# Designing a nanobody against a DUF2493 domain-containing protein

A phenylalanine, next to an arginine on a helix, marks the site on this DUF2493 domain-containing protein, with further helical surface and a strand nearby. The binder is a nanobody, numbered sequentially along its chain. Every structure and outcome here is a model's prediction, and none is an experimental measurement.

Target: MKVLIAGSRYYRDYQKILAVVKSLDIDLLIAGGCRGADTLGVRAARQCGIRYVEYPADWQRFGKSAGPIRNAQMLKMEKPDLVLVFHEDLTKSKGTRDMIISASLAGISYRIFT

Starting nanobody: QVQLVESGGGSVQAGGSLRLSCAASGVTDSISVYGWFRQAPGKQREFVAAILASGSDTYYADSVKGRFTITRDNAKNTMYLQMDSLKPEDTAVYYCNAEARTTYSGYIDYWGQGTQVTVSS

Each step mutates the incumbent, the best design so far, and is judged against it.

## Step 1: Y59M + R101Y

Y59M + R101Y is computed to be unfavorable. In the binder, CDR2 Tyr59 rests against target Pro68 and Ile69, and CDR3 Arg101 against target Tyr55. The variant has no reliable pose, and either mutation could be responsible.

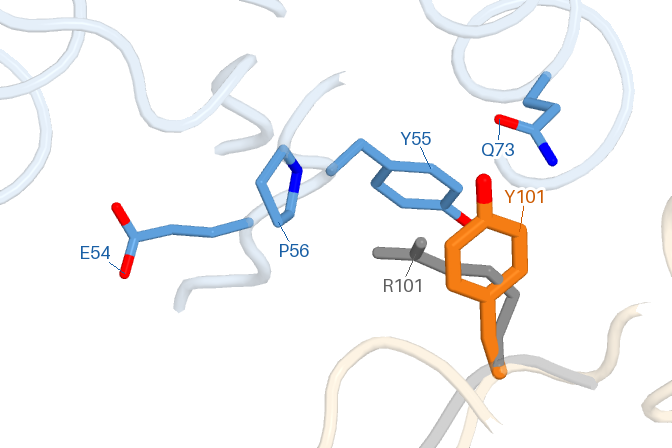
R101Y, overlaid on the earlier pose near target Glu54, Tyr55 and Pro56, with the old side chain gray, the new one orange and target residues blue. Throughout, dashed lines are the polar contacts of just the one model drawn; the text counts only contacts that most of the models share.

## Step 2: R101H

R101H alone is also computed to be unfavorable. Histidine is shorter than arginine and mostly neutral, and may fit less well against target Tyr55, though the uncertain pose leaves this open.

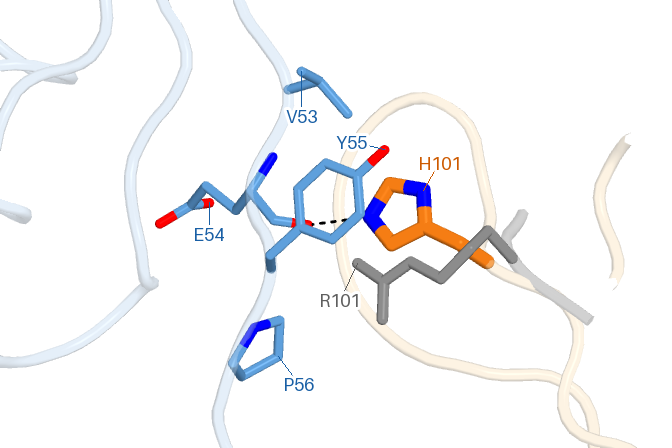
R101H beside target Val53, Glu54, Tyr55 and Pro56.

## Step 3: E99D

For E99D, the computed outcome is unfavorable. Binder Glu99 in CDR3 forms a salt bridge with target Arg61 and a hydrogen bond with Gln73, despite the like charge of target Asp58 nearby. Aspartate keeps the charge but yields no dependable pose, suggesting that reach matters.

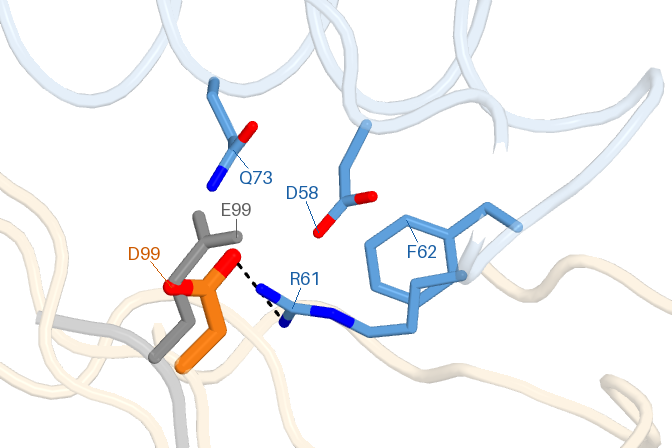
E99D among target Asp58, Arg61, Phe62 and Gln73.

## Step 4: A50S + S105E

Together, A50S + S105E are computed to be unfavorable. Binder Ala50 in CDR2 grazes target Phe62 and Ile69, while CDR3 Ser105 lies against target Glu54. A hydroxyl beside hydrophobic residues or an acid beside another acid could each hurt, but the variant's placement is uncertain.

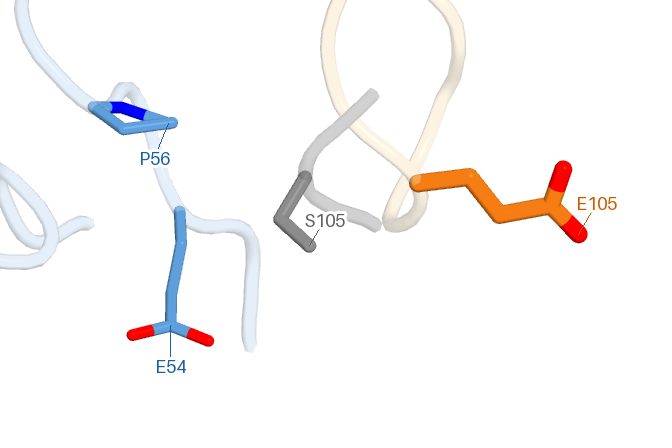
S105E, overlaid on the earlier pose near target Glu54 and Pro56.

## Step 5: I31L + E99V

I31L + E99V is computed to be unfavorable. Binder Ile31 in CDR1 has no stable target contact, whereas valine at 99 cannot reproduce glutamate's bonds to target Arg61 and Gln73. That loss is the likelier cause, though it is not isolated and the pose is unreliable.

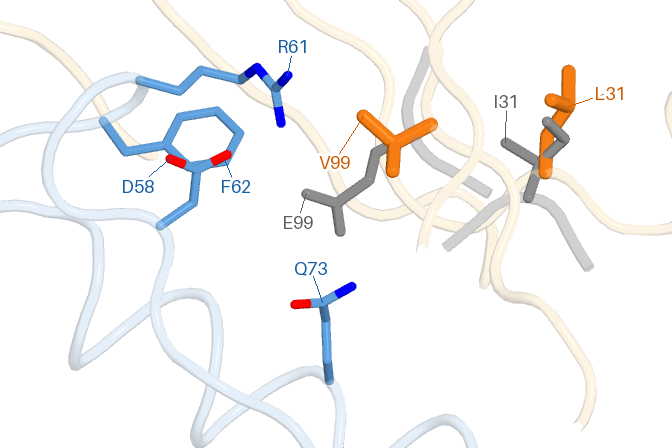
E99V and I31L, with target Asp58, Arg61, Phe62 and Gln73.

## Step 6: S54H

The computed effect of S54H is favorable. In CDR2, serine only brushes target Lys76, while histidine settles against target Met77. Binder Tyr107 trades its contacts with target Pro56 for a hydrogen bond to Asp58, and binder Asp57 loses its salt bridge to Lys76. The new ring contact plausibly outweighs these losses. S54H joins the incumbent.

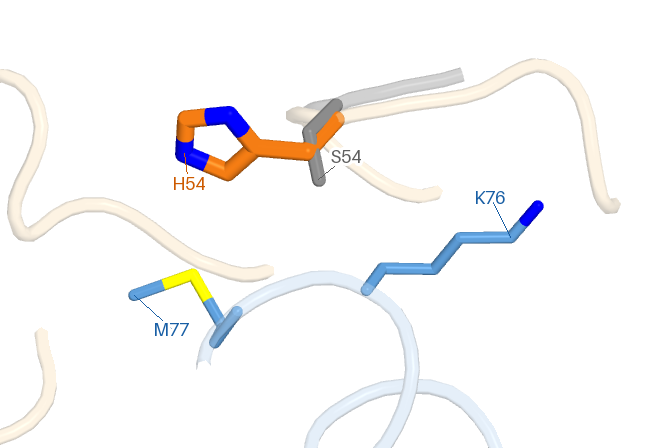
S54H beside target Lys76 and Met77.

## Step 7: G106A

G106A is computed to be about neutral. CDR3 Gly106 skims target Glu54, and alanine makes no lasting contact. Binder Tyr107 switches its hydrogen bond from target Asp58 back to the Pro56 backbone, while binder Tyr104 loses a backbone bond to Glu54. The incumbent keeps glycine.

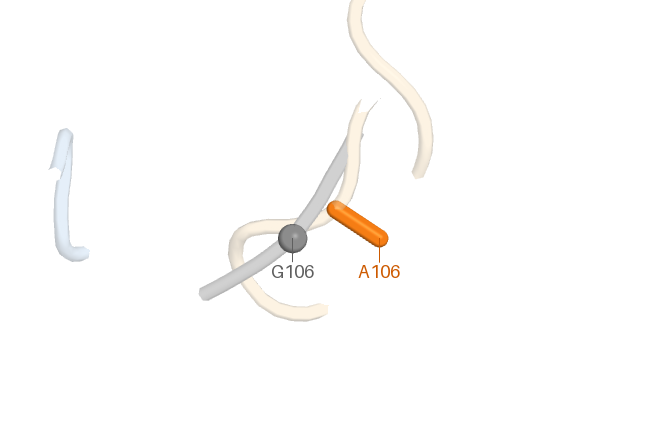
G106A, with no target residue close enough to draw.

## Step 8: D57S

With D57S, the computed result is unfavorable and the pose becomes uncertain. Binder Asp57 in CDR2 now has only glancing contact with target Ala72 and Lys76, so direct contacts do not explain this. Longer-range attraction to the lysine might contribute.

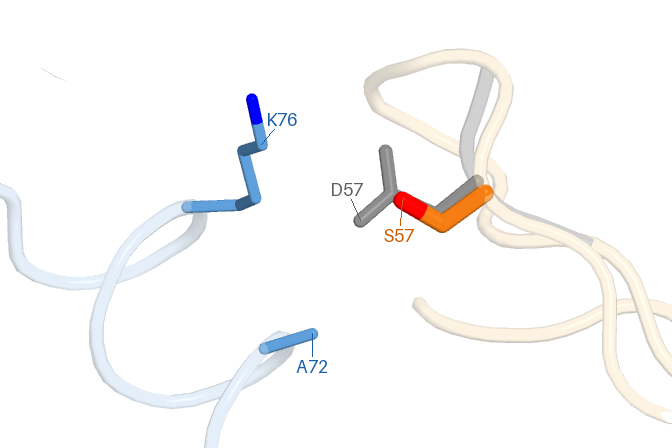
D57S near target Ala72 and Lys76.

## Step 9: L52S + R101S

L52S + R101S is computed to be strongly unfavorable. Binder Leu52 in CDR2 covers target Ala72, while Arg101 now lies against target Tyr55 and Met77 and hydrogen-bonds to the Glu54 backbone. Small polar serines probably lose packing at both sites, but no reliable pose remains and their effects cannot be separated.

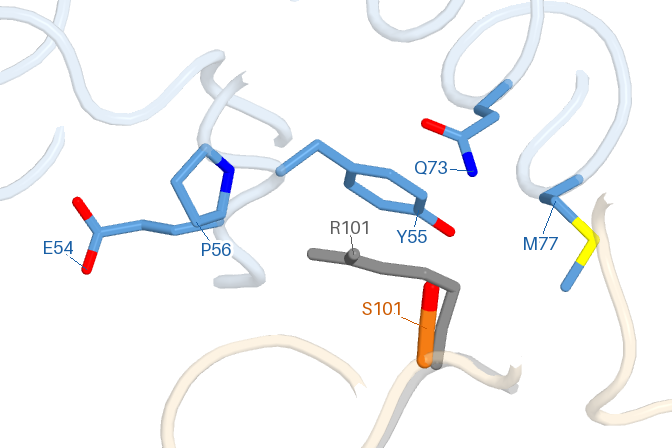
R101S, overlaid on the earlier pose near target Glu54, Tyr55 and Met77.

## Step 10: L52R

L52R, too, is computed to be strongly unfavorable. A long, charged side chain replaces the hydrophobic one against target Ala72, and the binder can no longer be placed with confidence. This helical surface seems to prefer a nonpolar partner.

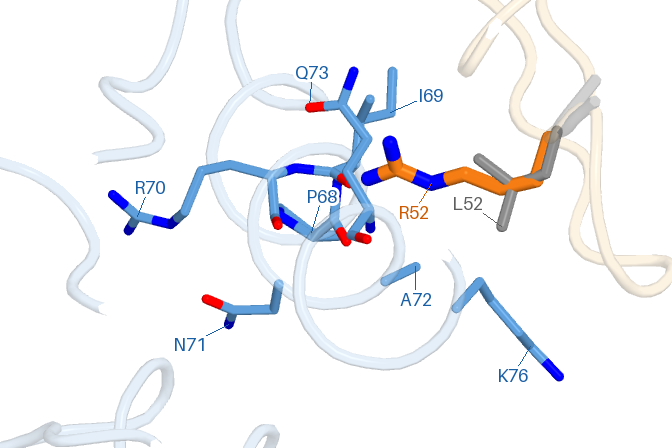
L52R, overlaid on the earlier pose near target Ile69, Ala72, Gln73 and Lys76.

## Step 11: S32N

The computed effect of S32N is strongly unfavorable. Binder Ser32 in CDR1 hydrogen-bonds to target Gln73 and nestles against it and Met77. Asparagine can also form hydrogen bonds, yet gives no dependable pose, perhaps because it is too bulky here.

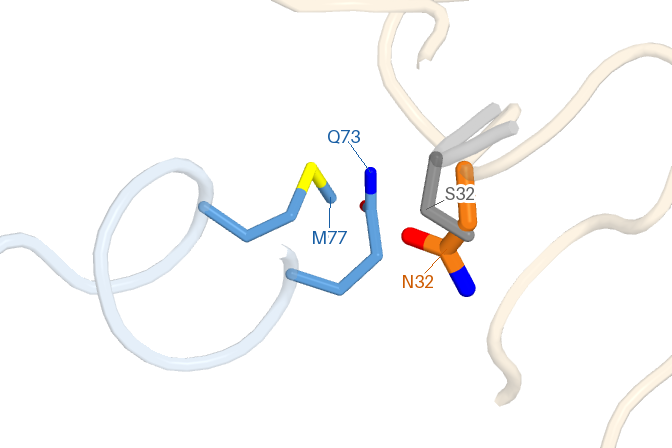
S32N beside target Gln73 and Met77.

## Step 12: L52M + R101P

As a pair, L52M + R101P are computed to be favorable. Binder Met52 keeps the contact with target Ala72 and extends to Gln73. Binder Pro101 gives up arginine's hydrogen bond to the Glu54 backbone but still meets target Tyr55 and Met77.

Binder Glu99 gains contact with target Phe62, and binder Tyr107 gains contact with Tyr55 while moving its hydrogen bond from Asp58 to the Pro56 backbone. Flexible methionine may fit the helix better, and rigid proline may steady CDR3, but neither can be credited alone. Both enter the incumbent.

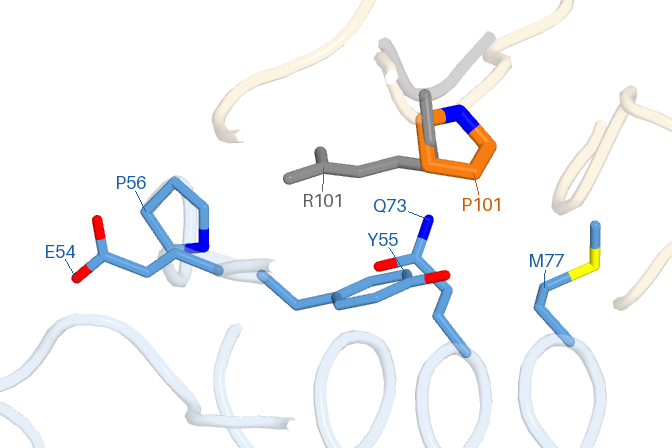
R101P among target Glu54, Tyr55, Gln73 and Met77.

## Step 13: V33L

V33L is computed to be strongly favorable. In CDR1, valine merely grazes target Gln73, whereas leucine reaches target Phe62 and Ile69. Its extra length probably fills a hydrophobic gap. Binder Gly106 also gains a backbone hydrogen bond with target Glu54. The incumbent takes on V33L.

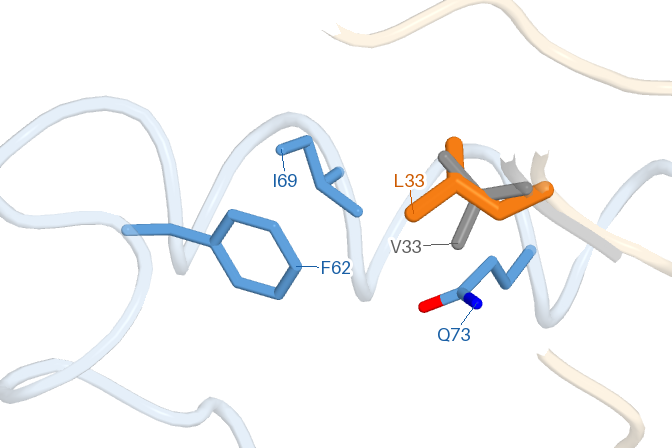
V33L with target Phe62, Ile69 and Gln73.

## Step 14: E99K

For E99K, the computed outcome is strongly unfavorable, with no trustworthy pose. Lysine puts a positive charge where binder Glu99 pairs with target Arg61 and bonds to Gln73. Alongside the aspartate and valine variants, this suggests that both charge and length matter.

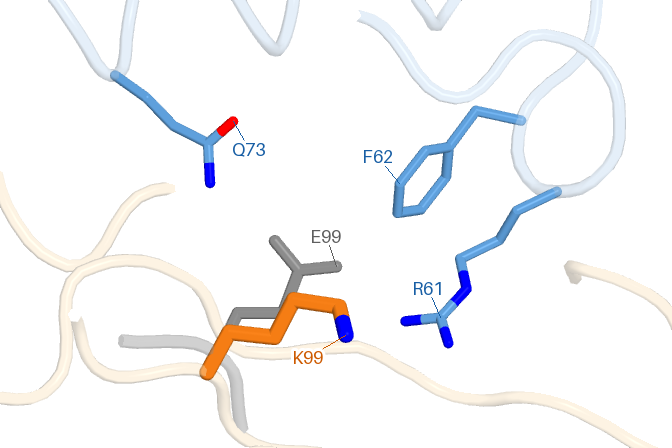
E99K, overlaid on the earlier pose near target Arg61, Phe62 and Gln73.

## Step 15: D29W + G106T

D29W + G106T is computed to be strongly unfavorable. Binder Asp29 in CDR1 skims target Met77, and neither new side chain holds a contact. Binder positions 104 and 106 lose their backbone bonds to target Glu54, although Ser105 gains a hydrogen bond to it. Binder His54 leaves target Met77, and Tyr107 leaves Gln73. Branched threonine may distort CDR3, but tryptophan could also contribute.

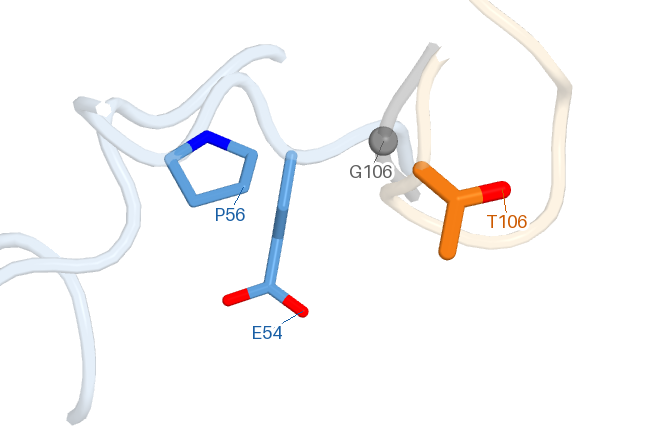
G106T near target Glu54 and Pro56.

## Step 16: Y107T + D109G

Y107T + D109G is computed to be strongly unfavorable. In CDR3, Tyr107 lies against target Tyr55, Pro56 and Gln73 and bonds to the Pro56 backbone, while Asp109 forms a salt bridge with target Arg61. Losing the ring, the charge or both could explain the unreliable pose.

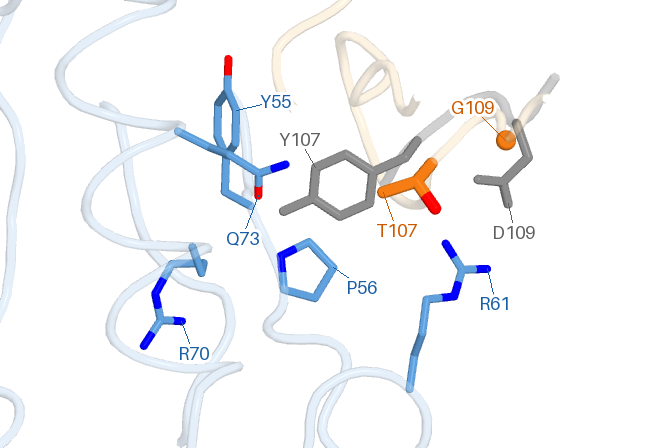
Y107T and D109G, with target Tyr55, Pro56, Arg61 and Gln73.

## The resulting design

The best design carries V33L + L52M + S54H + R101P. It is computed to be far more favorable than the start, with a confidently predicted interface.

Final nanobody: QVQLVESGGGSVQAGGSLRLSCAASGVTDSISLYGWFRQAPGKQREFVAAIMAHGSDTYYADSVKGRFTITRDNAKNTMYLQMDSLKPEDTAVYYCNAEAPTTYSGYIDYWGQGTQVTVSS

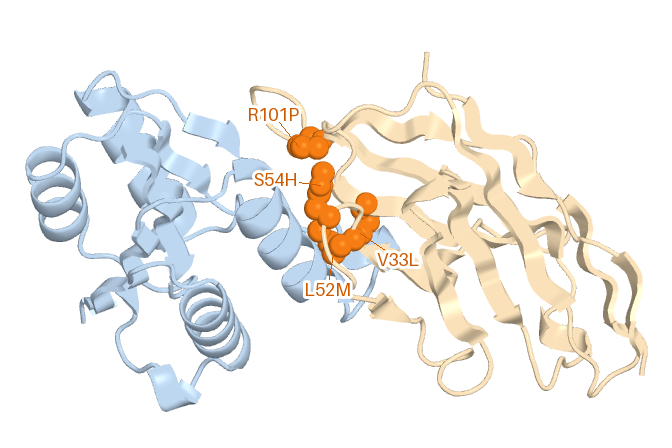
The final complex, with the target pale blue, the binder pale orange and the mutated side chains as orange spheres.

## What this target wants

The predictions favor hydrophobic cover over target Phe62 and Ile69, above all from leucine at binder position 33, alongside Phe37, Phe47 and Tyr59. They favor acids facing target Arg61: binder Glu99, which also reaches Gln73, and Asp109. Binder Asp62 similarly pairs with target Lys64.

Around target Ala72, Gln73 and Met77, the preferred binder has a small serine at 32, a nonpolar side chain at 52 and histidine at 54, with Asp57 retained nearby. In CDR3, Pro101 (favored together with Met52) and Tyr107 cover target Tyr55, while the backbones of Tyr104 and Gly106 bond to target Glu54.

The predictions argue against shortening or reversing the charge of binder Glu99, enlarging Ser32 to asparagine, placing arginine at 52 or histidine at 101, and removing the Tyr107 ring together with the Asp109 charge.